User: An exposed loop tryptophan marks this site on dihydrofolate reductase from an unclassified Spiroplasma.

The target is: MVILVWAMDKNGVIGKDNKLPWCLNQELQYFKEVTIGKTILMGRKTFASLKVKPLSQRKTIVVSWNPNYEFNHPDVTVSNDLEGILKQYEHSCDDLYVCGGALIYQIAIPYASKLFVSLINDSYGGDTYFPEIDFHQFKEISKKQYDKFVGLIYERKVTNE

The starting minibinder is: QSARSLAELIREARRVFHELNPDRGGVGPDGLDFDDRENLSPEAIRRPIRLLKRQLRERRARQ

Here is the predicted structure of the unmutated complex.
Amino acid sequence: MVILVWAMDKNGVIGKDNKLPWCLNQELQYFKEVTIGKTILMGRKTFASLKVKPLSQRKTIVVSWNPNYEFNHPDVTVSNDLEGILKQYEHSCDDLYVCGGALIYQIAIPYASKLFVSLINDSYGGDTYFPEIDFHQFKEISKKQYDKFVGLIYERKVTNE
Amino acid sequence: QSARSLAELIREARRVFHELNPDRGGVGPDGLDFDDRENLSPEAIRRPIRLLKRQLRERRARQ
């Protein structure tokens, strides 16, 4: 199953200068809880922005368009075949958690069966927005209020609805 | 063989991405970061561009 995981402000901002515009420890902990023990996928620039690489206790697939990019770690796989990976996981019993950036999210949206969305309770200035997504194709299955964000889970609706 | 330059492919990707996301505040000048001047593979980047173009066609076919 392909799952998208992101946090955004009220305007859909997900980043500024290749960083999060907010610093919310509770949301970082929530992200860890959602993804720990899982396989995650991210673009090379998102991976490069991490203070510690890779994130511990996760298998990480890094998508890079640079044929010479390497990262030598037992829990990291480098690939340029994003579509092939998304197709592999789309109908698989194994889950893939897609963690950005914007181009990766855009390509992954048609494959996604489930969305984990953290809505930050404020508006920030930013230069990067989450791509347009037709939420009519998805059903909200969970909503949990935290101090500074709302955790939402969506599931893709069955065809013919 | 007339290969497009990496710069041309990056501009095309940004145009298609904008067409898919017309009502956003944009991906600002630094938001969709193909301008980072990393050693991008033109051959590898054509595939995601093709996927973006397919998404745009499919979205318009549903309207």

How do they meet?

Expert: Every structure and outcome here is a model's prediction, not an experimental result. That tryptophan, target W65, lies against binder F34, L40, A44 and P48. The binder's two helices also touch target A102, L103, Q106 and I107. Charged target residues border this patch, including K45, D81, E83 and E132.

User: What verdict would you give the binder swaps L40->M and L51->Y?

Expert: Unfavourable; predicted binding goes down, so the start remains the working design. In the binder's loop, M40 still touches target W65. On helix 2, Y51 keeps target E83 but loses I107. The ring may fit poorly there, though neither swap is tested alone.

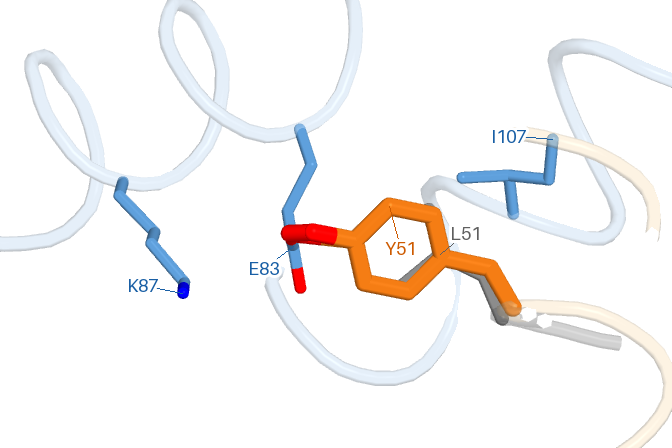
L51->Y beside target E83, K87 and I107, with the old side chain gray, the new one orange and target residues blue. Only one of the repeated predictions is pictured each time, with dashes for its possible hydrogen bonds; the discussion ignores those that don't recur across predictions.

User: How does L51->I affect recognition of the target?

Expert: Predicted recognition improves, and I51 joins the working design. Like leucine, it rests against target E83 and I107. Nearby, binder R47 trades its salt bridge with target E83 for a hydrogen bond to the N80 backbone. Isoleucine branches closer to the main chain, which may seat the helix better.

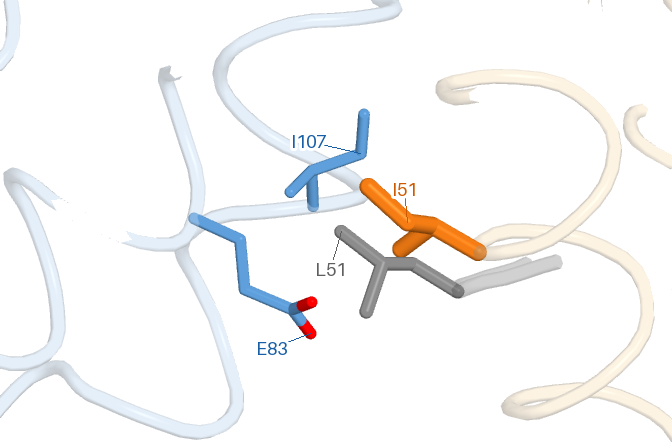
L51->I beside target E83 and I107.

User: Would Q55->L be a step backward?

Expert: No, the prediction is more like standing still, and Q55 stays. This helix 2 glutamine hydrogen-bonds to target Q106 and the backbone of Q106 and I107, whereas leucine simply leans on Q106. Nonpolar contact may make up for the lost bonds.

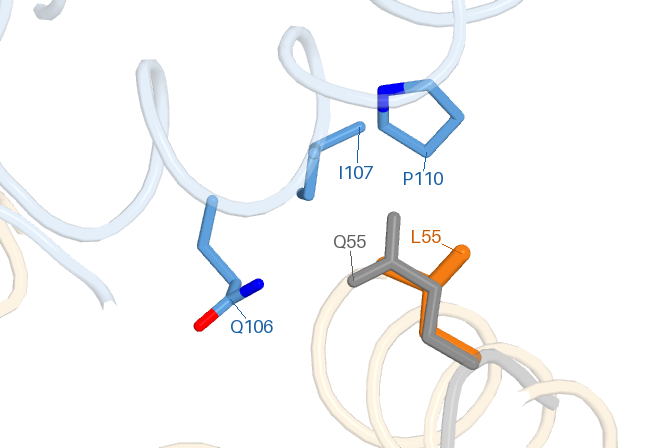
Q55->L beside target Q106, I107 and P110.

User: What's the binding verdict on E19->L with D33->G?

Expert: Favourable: stronger predicted binding, so both are carried forward. Position 19, on helix 1, has no lasting target contact either way. In the loop, D33 hydrogen-bonds to target K45, T46 and G101, while glycine only grazes K45 and W65. The contacts do not readily explain the gain. Burying an aspartate may cost more than its bonds repay, but either swap could be responsible.

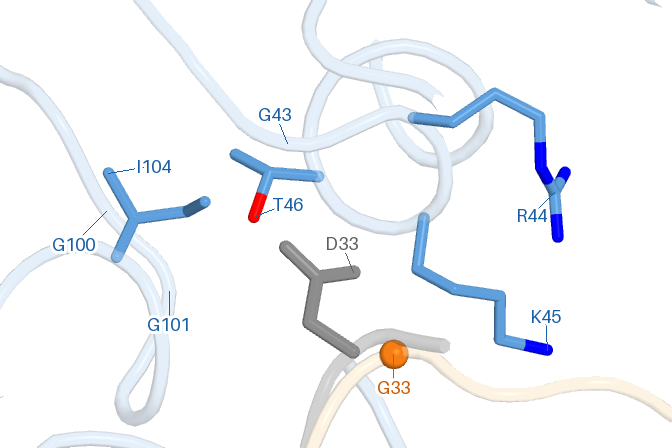
D33->G with target residues including K45, T46 and G101.

User: Describe the change in predicted affinity from I51->L.

Expert: Predicted affinity falls, so I51 stays. Both side chains touch target E83 and I107, but with leucine restored, binder R47 loses its bond to the target N80 backbone. Isoleucine is thus preferred in two backgrounds, perhaps through how it positions its neighbours.

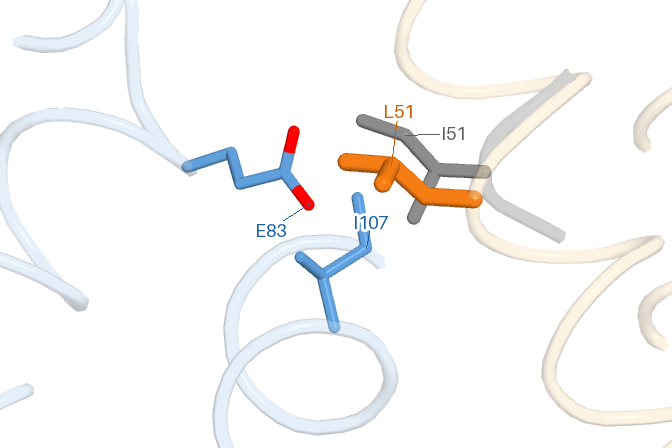
I51->L beside target E83 and I107.

User: Do D30->Y and E38->Q weaken or strengthen binding?

Expert: They weaken it in the model, and neither is kept. These loop acids form salt bridges, D30 with target K45 and E38 with target R44. Y30 instead lies against target D17, N18 and K45, while Q38 loses steady contact. Removing negative charge beside a basic patch is a plausible cost.

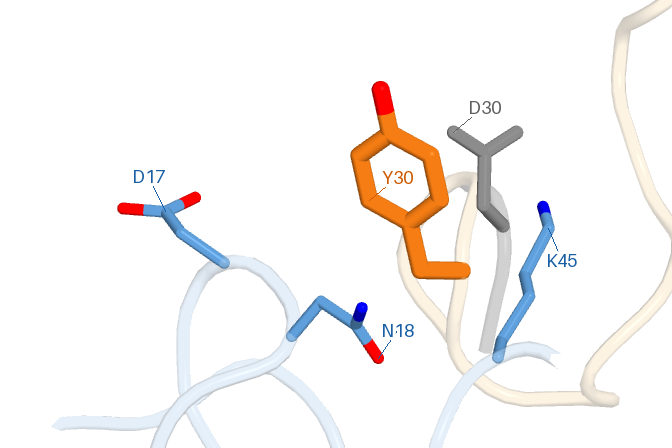
D30->Y beside target D17, N18 and K45.

User: What verdict would you give D23->N with I45->V?

Expert: Favourable; computed binding goes up, and both enter the working design. Loop residue D23 bonds to target E132 through its backbone, but puts like charges together. Asparagine keeps that bond, removes the repulsion and adds a side-chain hydrogen bond. On helix 2, I45 only brushes target W65, and valine makes no steady contact. N23 offers the likelier explanation, but it is not isolated.

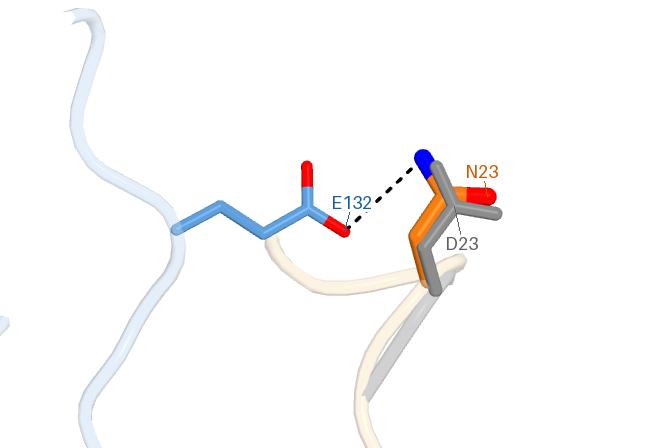
D23->N beside target E132.

User: Help me understand the effect of L32->Y on recognition.

Expert: Predicted recognition suffers badly, so L32 stays. This loop leucine sits against target L103, whereas tyrosine moves to A102 and T128. Binder G26 also loses its backbone bond to target Y129, and binder F17 loses target P131. The larger, more polar ring seems to disturb its surroundings.

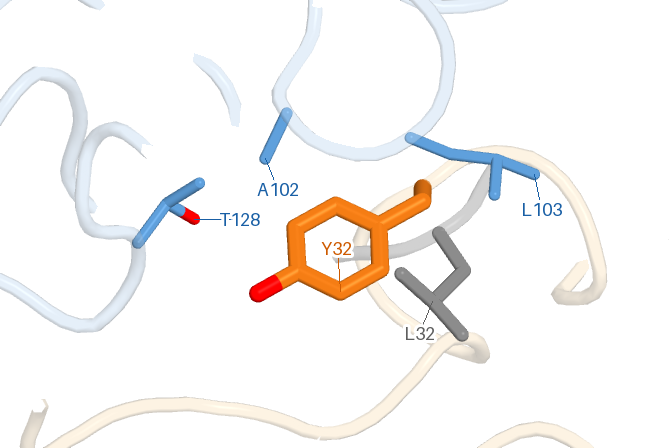
L32->Y beside target A102, L103 and T128.

User: Would F17->M with A44->F be a step backward?

Expert: Yes, modelled binding worsens, and both are dropped. On helix 1, methionine keeps target A102 and Q106 but loses the ring's contact with P131. On helix 2, F44 reaches beyond target W65 to P67 and N80. Meanwhile, binder N23 loses its side-chain bond to target E132. Either the missing ring or the added bulk could be unsettling the fit.

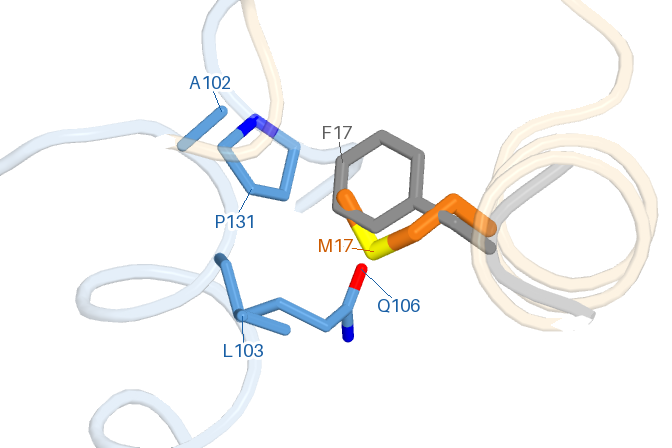
F17->M beside target A102, L103, Q106 and P131.

User: What's the verdict on D36->A with R54->Y?

Expert: Unfavourable: weaker predicted binding, leaving the working design unchanged. Loop residue D36 pairs with target R44, and helix 2 residue R54 with target E83. Neither replacement holds a target contact. The lost salt bridges probably matter, though their shares cannot be separated.

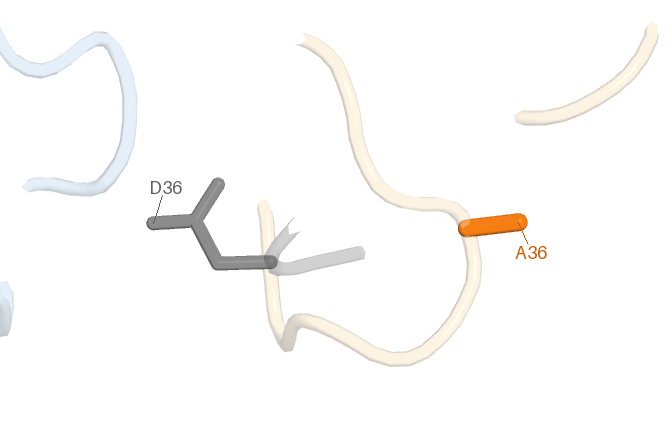
D36->A with the old binder laid onto the new pose and no target residue close enough to draw.

User: How does predicted affinity change with P22->R and R47->Q?

Expert: Predicted affinity falls, so neither is kept. Loop residue P22 touches target E132, which arginine fails to engage despite its opposite charge. On helix 2, Q47 keeps the bond to the target N80 backbone and touches W65, but gives up arginine's bonds to the N80 and D81 side chains. Either loss could contribute.

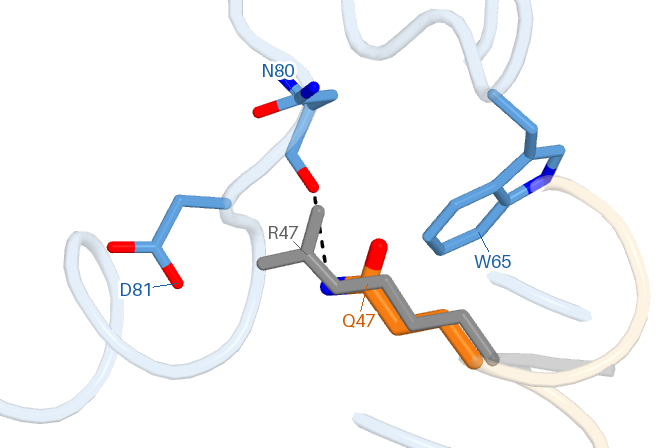
R47->Q beside target W65, N80 and D81.

User: Does L32->M weaken or strengthen binding?

Expert: It weakens predicted binding, and L32 stays. Methionine still meets target L103, but binder G28 loses its bond to target T128, and binder D36 sits less closely against target R44. Taken with the tyrosine variant, this suggests that leucine's compact, branched shape supports the loop.

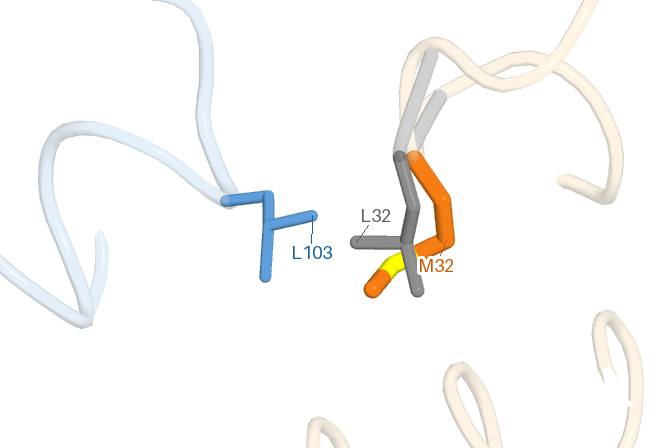
L32->M beside target L103.

User: What verdict would you give N23->R with P48->Y?

Expert: Unfavourable; predicted binding goes down sharply, and both are dropped. Of asparagine's contacts with target E132, R23 keeps only the backbone bond. On helix 2, P48 rests on target W65, while tyrosine also reaches L82, L103 and I107. The binder's loop loses contacts with target T128 and N66, so the ring may be wedging the proteins apart.

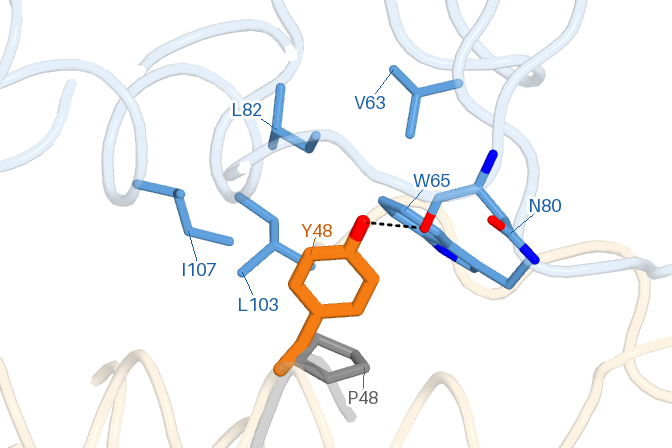
P48->Y with target residues including W65, L82, L103 and I107.

User: What happens to recognition with P48->Y and R54->E?

Expert: Predicted recognition suffers greatly, and the working design stands. No reliable pose emerges, so the new contacts are unknown. P48 normally meets target W65, and E54 would replace a salt bridge to target E83 with like charges. Both Y48 variants fare very poorly, which casts suspicion on tyrosine without isolating it.

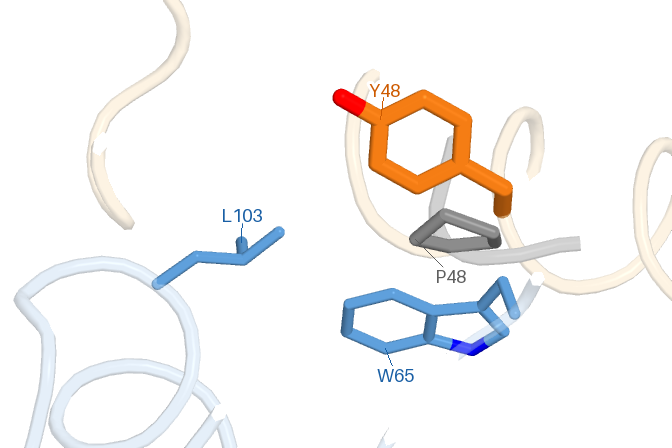
P48->Y with target W65 and L103.

User: Would R47->E be a step backward?

Expert: Yes, binding is expected to worsen, so R47 stays. Its hydrogen bonds to target N80 and salt bridge with D81 vanish, and glutamate sits near the target's acidic E83. This single swap suggests that the acidic edge prefers a positive partner.

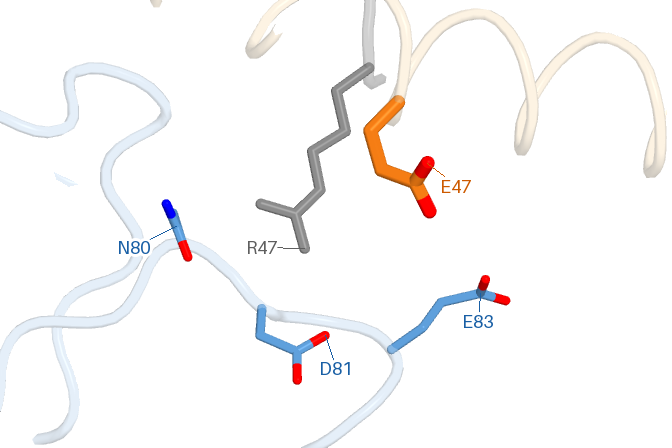
R47->E beside target N80, D81 and E83.

User: What's the binding verdict on P22->R with D36->Y?

Expert: Unfavourable: weaker computed binding, and neither is adopted. R22 loses proline's contact with target E132, and Y36 loses aspartate's salt bridge with target R44. Binder E38 picks up R44, apparently without making up the difference. Neither swap can be blamed alone.

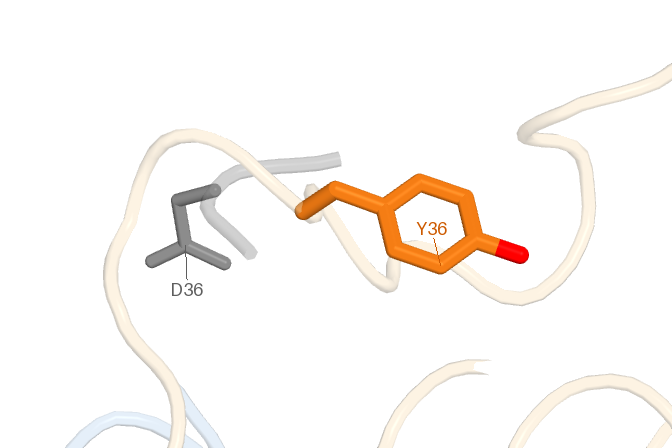
D36->Y with the old binder laid onto the new pose and no target residue near enough to show.

User: Describe the change in predicted affinity from L52->Y.

Expert: Predicted affinity falls steeply, so L52 stays. This helix 2 leucine nestles against target L103 and Q106. With tyrosine, the binder cannot be placed reliably, leaving no new contacts to interpret. There is probably too little room for the ring and its hydroxyl.

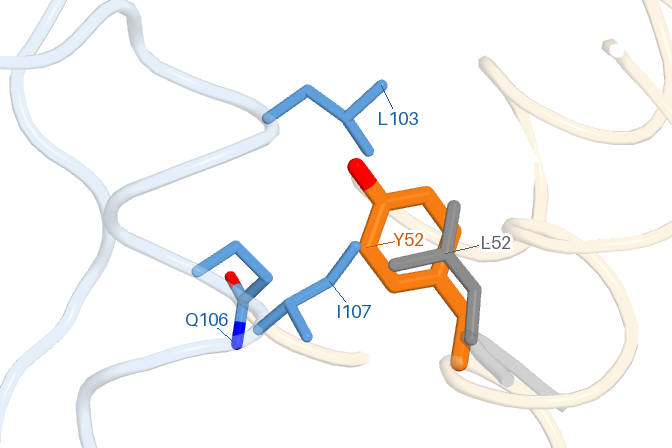
L52->Y with target L103, Q106 and I107.

User: Which design comes out best overall?

Expert: The one carrying E19->L, D23->N, D33->G, I45->V and L51->I. It is predicted to bind far better than the start, with a confidently modelled interface.

Its sequence is: QSARSLAELIREARRVFHLLNPNRGGVGPDGLGFDDRENLSPEAVRRPIRILKRQLRERRARQ

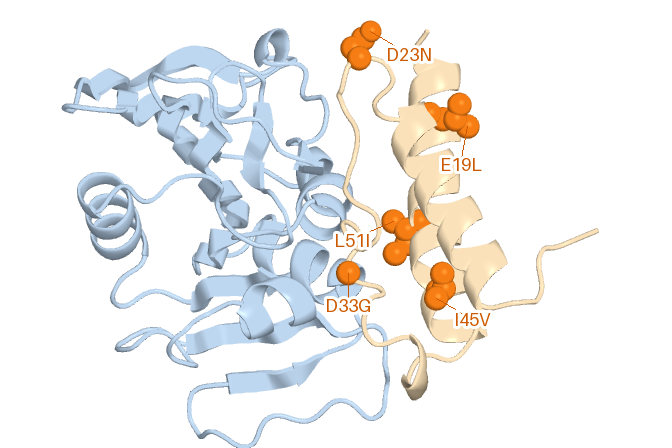
The final complex, with the target pale blue, the binder pale orange and side chains that differ from the start as orange spheres.

User: What does this target want from a binder?

Expert: The predictions favour a closely fitted nonpolar centre. That means binder L32 and L52 against target L103, binder I51 against target I107, and binder F17 against target A102, Q106 and P131. Target W65 is met by the binder's small A44 and P48 and by F34, which no variant tests.

At the edges, they favour complementary charge: binder R47 and R54 facing target D81 and E83, and loop acids such as D30 and D36 near target R44 and K45. Beside target E132, the best design places binder P22 and a neutral hydrogen-bonding N23. Its loop backbone also bonds to target D127 through Y129, a hold that many poorer variants loosen.

They argue against tyrosine at binder positions 32 and 52, methionine at 32, leucine at 51 and an acid at 47. Less certainly, because those swaps come in pairs, they discourage large rings at 44, 48 and 51 and removal of the edge salt bridges. A side chain that touches more of this target does not necessarily fit it better.